User: The target is a DUF3088 family protein from Bacteroidota.

Target sequence: MALKATIHKDRLFLLNPNFKDERLGAESQFYFCPFNAMLEGVLHYYPELKDKLDITYVDFPRPRKPIIHFLGEENQGTPVLVLPSGQEHSTQLPVQQYRENRFIHGSEGIAAYLAEKYGIALIHP

Starting nanobody, numbered sequentially like the target: QVQLVESGGGLVQAGGSLRLSCAASGRLFSAYDFGWFRQAQGKEREFVATITAGVGETYYTNSVKGRFTISRDDATNTVYLQMNSLKPEDTAIYYCAAGESDAGDPYDKAENYLYWGQGTQVTVSS

This is the structural model for those sequences.
Amino acid sequence: MALKATIHKDRLFLLNPNFKDERLGAESQFYFCPFNAMLEGVLHYYPELKDKLDITYVDFPRPRKPIIHFLGEENQGTPVLVLPSGQEHSTQLPVQQYRENRFIHGSEGIAAYLAEKYGIALIHP
Amino acid sequence: QVQLVESGGGLVQAGGSLRLSCAASGRLFSAYDFGWFRQAQGKEREFVATITAGVGETYYTNSVKGRFTISRDDATNTVYLQMNSLKPEDTAIYYCAAGESDAGDPYDKAENYLYWGQGTQVTVSS
């Protein structure tokens, strides 16, 4: 799969709730991910972010093609935020890189980035 | 916030066994992946084993496969590393780590683990 167009907005990938995990058996329950849910709460508290971010939802099973497009097959976990080209950030953020794309994996790192860039509140320690 | 405290390290003769424990505090223990990493004197920290949230799939570095077993007990919020057939090369500080990644790759990247214990020393004498 080829890497793609320059992105101009932060792109946030979130996991749809109410998924089954077939590895837990044929009668598995529906689940939601608490870490993705935390970022949904942030979007609820600060709805202006929805106009500033490109938000894409993926389903639980692999392959997660929308994420693979930017980050390759080895970096499909959620939540994940792909930074726009050339975005500056503090060195304390857990930014990783795949080819030309920089990303932050995990709800805490993403929330810290959103606070730094957009001025929303920090996660309470 | 997850706090991790390792215990069970010590001095053991080659061929012996030890069981490491990692007590995790905080909420949502069952939602975290847990890993063990180790660091020998003068070397970089290396991946040893991981156990995922949910189904509890396990992964091991090649040098410990068949000798080490990672497990988790969600009722007691504890992660274990059973170490059998210990070799002098296993001497290191062993660290417990927790990550909030969903069940994906790569399990062996320290960057995917946000919480770390202080470590417990394992010394294997010949």
């Amino acid at each position: 799969m080829a890497l793609k167009a320059t992105i101009h907005k932060d792109r946030l990938f979130l996991l749809n709730p109410n998924f089954k995990d077939e590895r837990l058996g044929a009668e598995s329950q529906f689940y939601f991910c608490p870490f993705n849910a935390m970022l949904e709460g942030v979007l609820h508290y600060y709805p202006e972010l929805k106009d500033k971010l490109d938000i894409t939802y993926v389903d639980f099973p692999r392959p997660r093609k929308p994420i693979i497009h930017f980050l390759g097959e080895e970096n499909q976990g959620t939540p994940v935020l792909v930074l726009p080209s050339g975005q500056e950030h503090s060195t304390q953020l857990p930014v990783q890189q795949y080819r030309e794309n920089r990303f932050i994996h995990g709800s805490e790192g993403i929330a810290a980035y959103l606070a730094e860039k957009y001025g929303i509140a920090l996660i309470h320690p | 916030q997850v706090q991790l405290v390792e215990s069970g390290g010590g001095l053991v003769q080659a061929g012996g066994s030890l069981r490491l424990s990692c007590a995790a505090s905080g909420r949502l223990f069952s939602a975290y992946d847990f890993g063990w990493f180790r660091q020998a004197q003068g070397k970089e920290r290396e991946f040893v084993a991981t156990i995922t949230a949910g189904v509890g799939e396990t992964y091991y570095t090649n040098s410990v496969k068949g000798r080490f077993t990672i497990s988790r007990d969600d009722a007691t919020n504890t992660v274990y590393l059973q170490m059998n057939s210990l070799k002098p090369e296993d001497t290191a500080i062993y660290y417990c780590a927790a990550g909030e990644s969903d069940a994906g790759d790569p399990y062996d990247k320290a960057e995917n683990y946000l919480y770390w214990g202080q470590g417990t020393q394992v010394t294997v004498s010949s």

Expert: All structures here are computed, and each substitution's effect is inferred from a model's rating of the interface, not measured.

User: Binder Lys109, in CDR3, hydrogen-bonds to target Gln96. What does Lys109 to Gln do?

Expert: The variant scores below the starting design, which remains the incumbent. Gln109 finds no lasting partner, perhaps because it lacks lysine's reach.

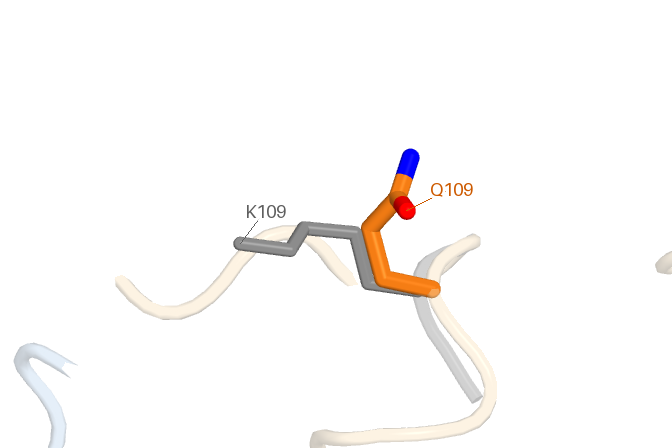
Lys109 to Gln, with the old side chain gray and the new orange; target residues would be blue, but none is close enough to draw. In every panel, a dashed line is a polar contact in that particular model; the description keeps to bonds found in a majority of the models.

User: In CDR2, Val55 rests against target Arg23 and Leu24, and Glu57 forms a salt bridge with Arg23. What about Val55 to Tyr with Glu57 to Trp?

Expert: That pair is predicted to bind more weakly. Tyr55 touches only Leu24, while Trp57 lies against both target residues. Aromatic packing may not repay the lost charge pair, though neither substitution is isolated.

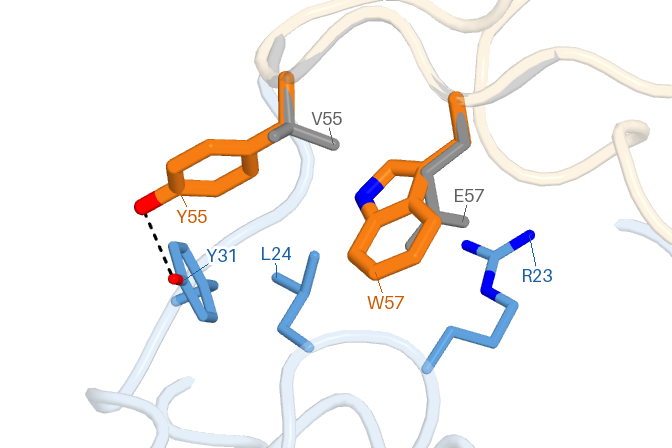
Val55 to Tyr and Glu57 to Trp, with target Arg23, Leu24 and Tyr31.

User: Leu28 in CDR1 grazes target Pro34. And Leu28 to Ala?

Expert: It is inferior by the score. Alanine no longer reaches the target, suggesting that even this light hydrophobic contact contributes.

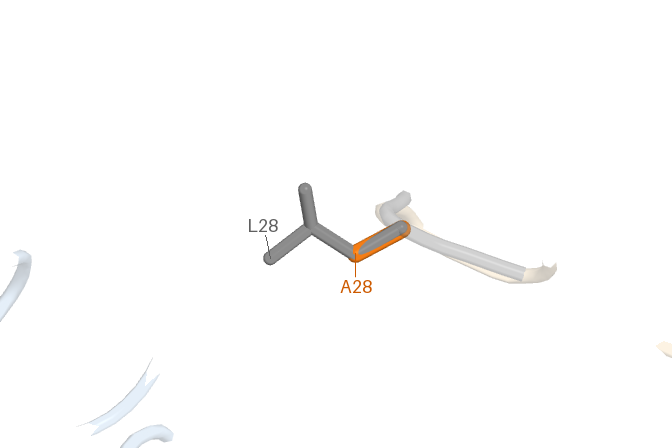
Leu28 to Ala, with no target residue close enough to draw.

User: Gly104 in CDR3 brushes target Arg62. How does Gly104 to Ser fare?

Expert: It scores above the incumbent and replaces it. Ser104 makes no persistent target contact, but binder Ala103 gains a backbone-to-backbone hydrogen bond with target Thr78, and binder Leu114 and Tyr115 settle against target Glu108. Serine, less flexible than glycine, may help shape the loop.

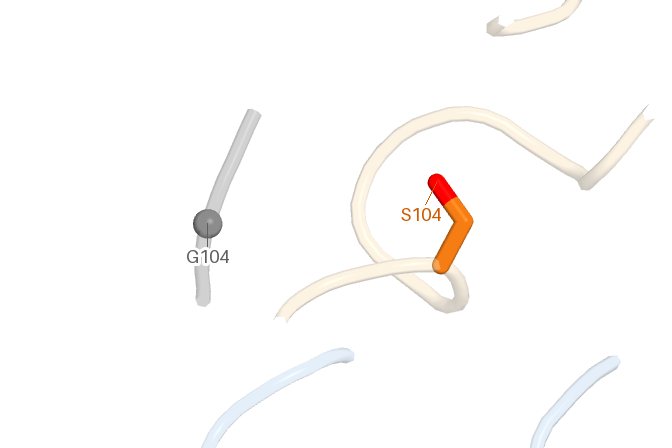
Gly104 to Ser, with no target residue near enough to show.

User: Ala31 in CDR1 sits against target Phe35. Asp102 in CDR3 forms salt bridges with target Arg62 and Arg64 and hydrogen-bonds to Thr78. What follows from Ala31 to Tyr plus Asp102 to Lys?

Expert: The variant scores far below the incumbent, and the model cannot place it reliably. Lysine could repel the arginines and tyrosine could crowd Phe35, but their effects cannot be separated.

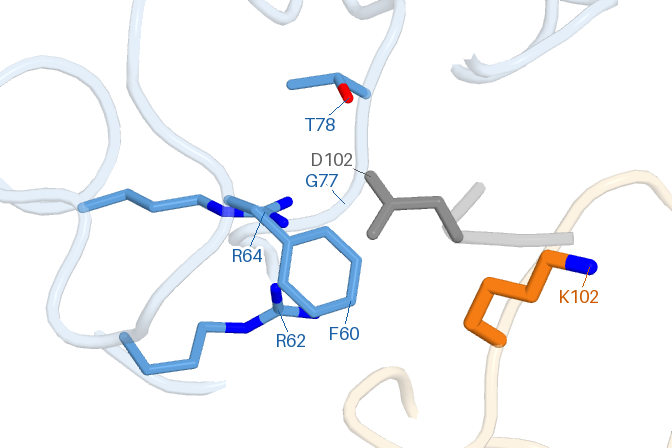
Asp102 to Lys, with target Phe60, Arg62, Arg64, Gly77 and Thr78.

User: What about Asp102 to His alone, at that same arginine and threonine site?

Expert: It is predicted to bind more weakly. His102 lies against target Cys33 and Phe60 and bonds to Thr78 backbone to backbone, while binder Pro106 leans on target Glu74. Both salt bridges disappear, and the new contacts apparently cannot compensate.

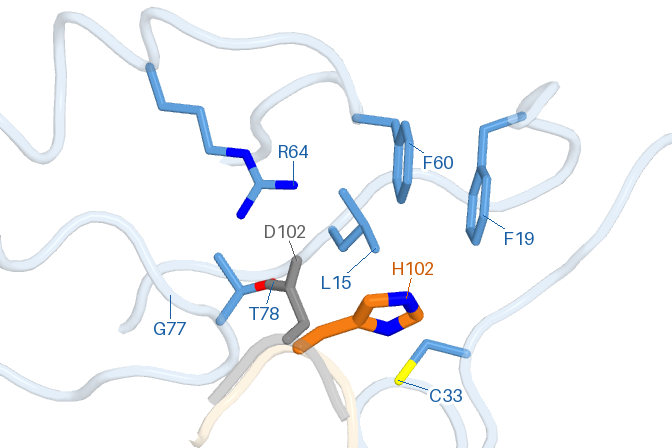
Asp102 to His, with surrounding target residues including Cys33, Phe60, Arg64 and Thr78.

User: In CDR3, Gly99 has no regular target contact, and Pro106 skims target Glu74 and Asn75. What of Gly99 to Leu with Pro106 to Asn?

Expert: The pair is superior by the score and is carried forward. Leu99 grazes target His105, and Asn106 hydrogen-bonds to Asn75 and the Glu74 backbone. Binder Asp102 adds a backbone bond with Thr78 and binder Asn112 meets His105, although Lys109 loses its bond to Gln96. Asparagine can donate hydrogen bonds where proline cannot, a plausible benefit, but the two substitutions share the credit.

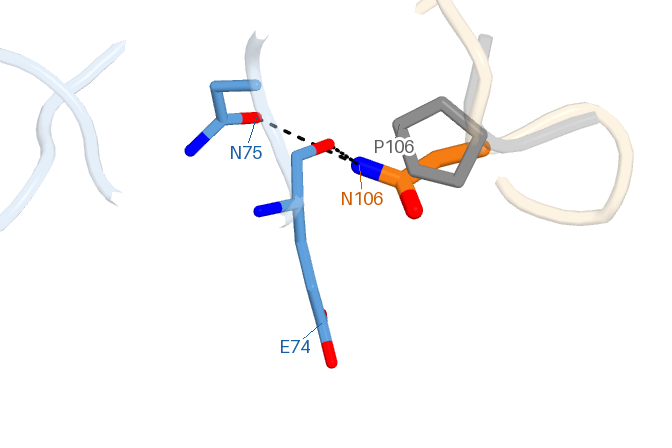
Pro106 to Asn, with target Glu74 and Asn75.

User: Leu28 now rests on target Pro34, and Leu99 lightly touches target His105. What happens with Leu28 to Trp and Leu99 to Pro?

Expert: Predicted binding is much weaker, and no dependable pose emerges. Tryptophan may be too bulky, or proline may distort the base of CDR3.

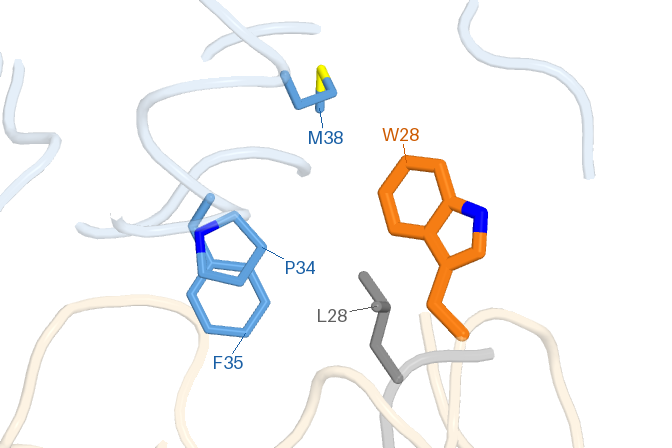
Leu28 to Trp, with target Pro34, Phe35 and Met38.

User: Tyr32 in CDR1 lies against target Phe35. How does Tyr32 to Val compare?

Expert: It scores below the incumbent. Val32 only brushes Phe35, although binder Leu28 now reaches that ring. Valine probably offers too little surface to replace the aromatic contact.

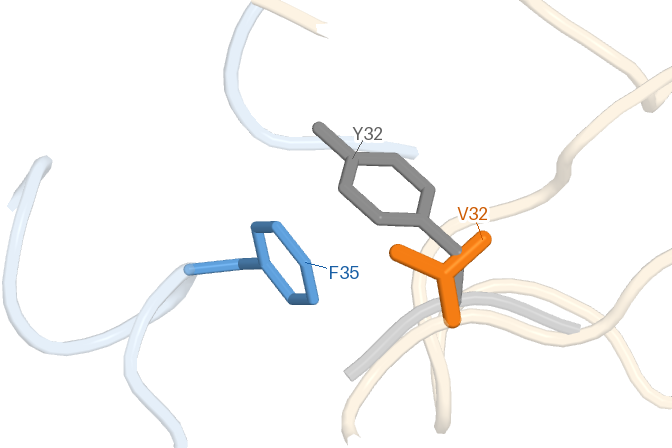
Tyr32 to Val, with target Phe35.

User: Glu57 pairs with target Arg23, and Asn106 bonds to target Glu74 and Asn75. What about Glu57 to Ala with Asn106 to Arg?

Expert: The score is essentially unchanged, so the incumbent stays. Ala57 loses touch with the target, Arg106 lies against Glu74 and forms a salt bridge with it, and binder Leu28 leaves Pro34. One charge pair may offset the other, or both may matter little.

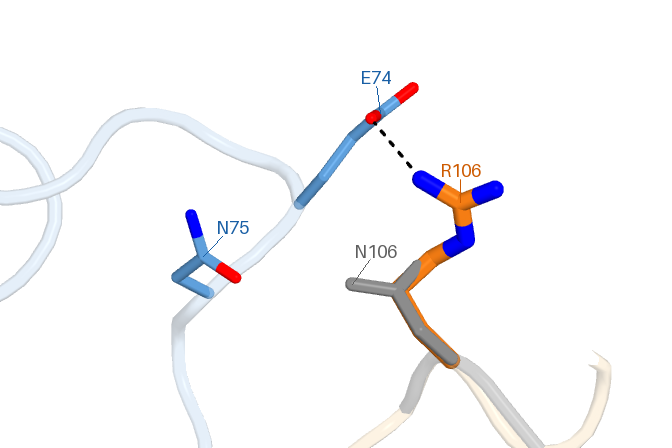
Asn106 to Arg, with target Glu74 and Asn75.

User: Leu99 grazes target His105, and Asp102 holds the two arginines and Thr78. And Leu99 to Ala with Asp102 to Leu?

Expert: This variant is inferior by the score. Ala99 has no stable contact, and Leu102 only skims Arg62 and His105. Binder Ala103 loses its bonds to Thr78 and His105, and binder Asn112 leaves His105. CDR3 seems to loosen, possibly through both substitutions.

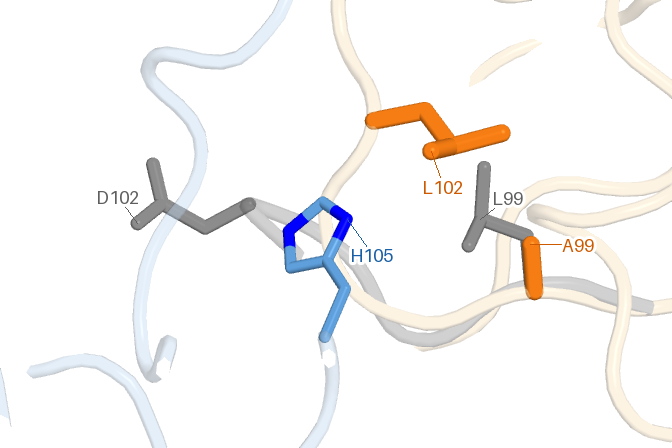
Leu99 to Ala and Asp102 to Leu, with target His105.

User: With Ala31 against target Phe35 and Asp102 at the arginines, what does Ala31 to Thr plus Asp102 to Ser give?

Expert: It scores far below the incumbent. Thr31 touches both Pro34 and Phe35. Ser102 keeps hydrogen bonds to the Thr78 backbone but loses the salt bridges, and binder Asn112 slips off His105. The missing charge is a likely cause, though threonine may contribute.

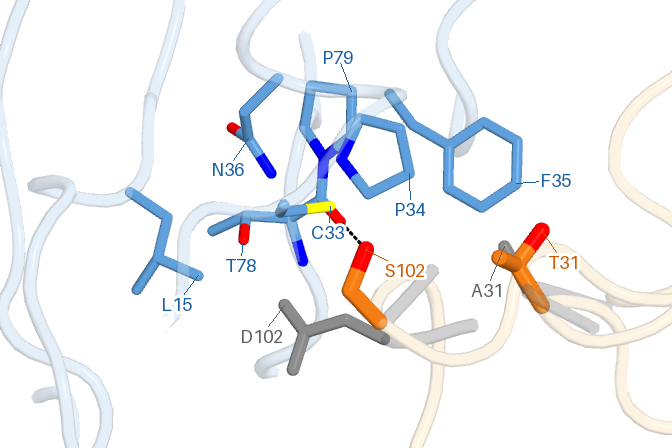
Ala31 to Thr and Asp102 to Ser, with target residues including Pro34, Phe35 and Thr78.

User: What if Asp102 to Leu is the only substitution, replacing that partner of Arg62, Arg64 and Thr78?

Expert: The variant is predicted to bind more weakly. Leu102 nestles against target Cys33 and Phe60 and keeps only the backbone-to-backbone bond with Thr78. As with histidine, packing seems a poor exchange for the carboxylate's interactions.

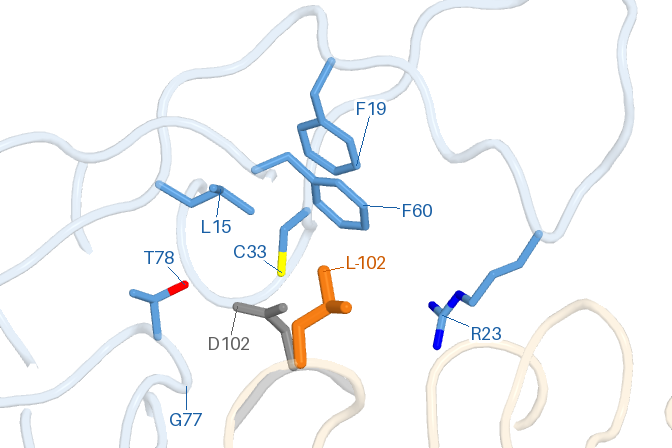
Asp102 to Leu, with target residues including Cys33, Phe60 and Thr78.

User: Binder Asp33 in CDR1 has no consistent target contact, and Leu114 in CDR3 rests against target Glu108. How do Asp33 to Ser and Leu114 to Gln fare together?

Expert: They are predicted to bind more tightly, making this variant the incumbent. Ser33 still has no target partner, and Gln114 only brushes target His105 and Gly106. The contacts do not explain the gain, and neither substitution can be credited alone.

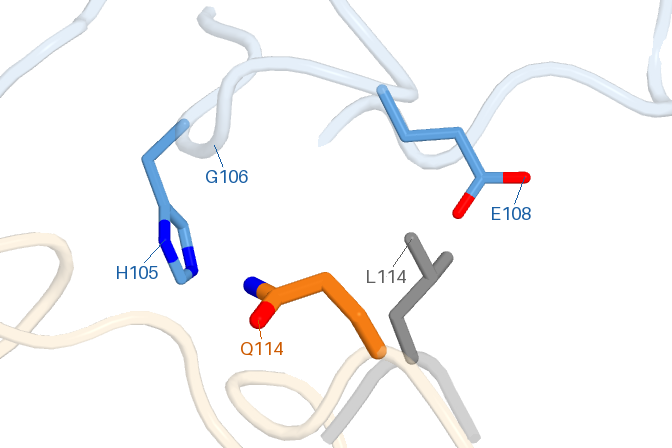
Leu114 to Gln, with target His105, Gly106 and Glu108.

User: In this incumbent, Asp102 still engages Arg62, Arg64 and Thr78. What does Asp102 to Leu do here?

Expert: It is inferior by the score. Leu102 again meets Cys33 and Phe60 and retains the backbone bond with Thr78. Its position loses both salt bridges, and binder Glu57 also parts from target Arg23. The preference for aspartate appears to survive the changes elsewhere.

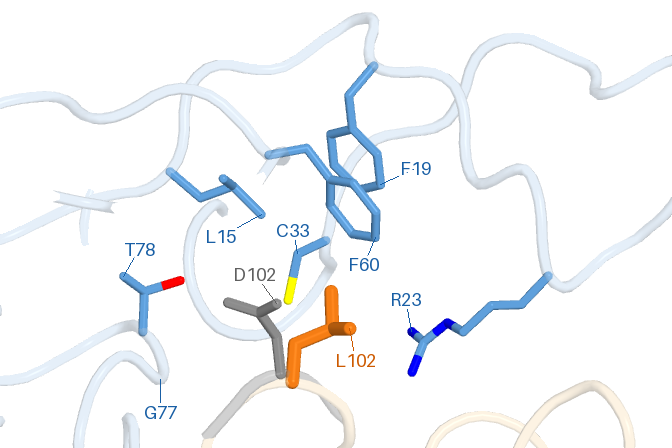
Asp102 to Leu, with target residues including Arg23, Cys33, Phe60 and Thr78.

User: Which design is best overall?

Expert: The one combining Asp33 to Ser, Gly99 to Leu, Gly104 to Ser, Pro106 to Asn and Leu114 to Gln. It scores far above the start, with a confidently predicted interface.

Final sequence: QVQLVESGGGLVQAGGSLRLSCAASGRLFSAYSFGWFRQAQGKEREFVATITAGVGETYYTNSVKGRFTISRDDATNTVYLQMNSLKPEDTAIYYCAALESDASDNYDKAENYQYWGQGTQVTVSS

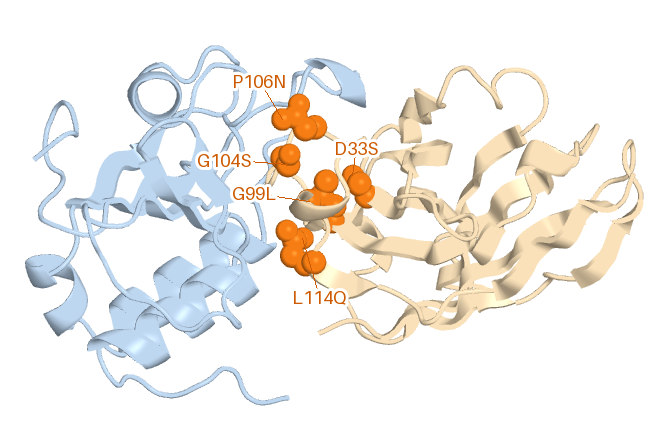
The final complex, with the target pale blue, the binder pale orange and side chains that differ from the start as orange spheres.

User: What does this target want from a binder?

Expert: The predictions most clearly favor aspartate at binder position 102, pairing with target Arg62 and Arg64 and bonding to Thr78. Other CDR3 residues support it: Asp105 also pairs with Arg62, Ala103 bonds through its backbone to Thr78 and His105, Glu100 and Tyr115 engage the target's Ser107–Glu108 region, and Glu111 and Asn112 meet Gln96. Serine is preferred to glycine at binder position 104. A hydrogen-bond donor at 106 appears to suit target Glu74, though that is only seen alongside other substitutions.

Target Pro34 and Phe35 favor hydrophobic cover from binder Leu28 and aromatic Tyr32, with small Ala31 alongside. In CDR2, Val55 and Glu57 fit target Arg23 and Leu24, although the need for that salt bridge is less certain.

The predictions argue against removing or reversing the charge at binder position 102, shrinking Leu28 or Tyr32, and placing aromatics at both 55 and 57. Larger residues at 31, tryptophan at 28 and proline at 99 also warrant caution, though each appears only in a pair.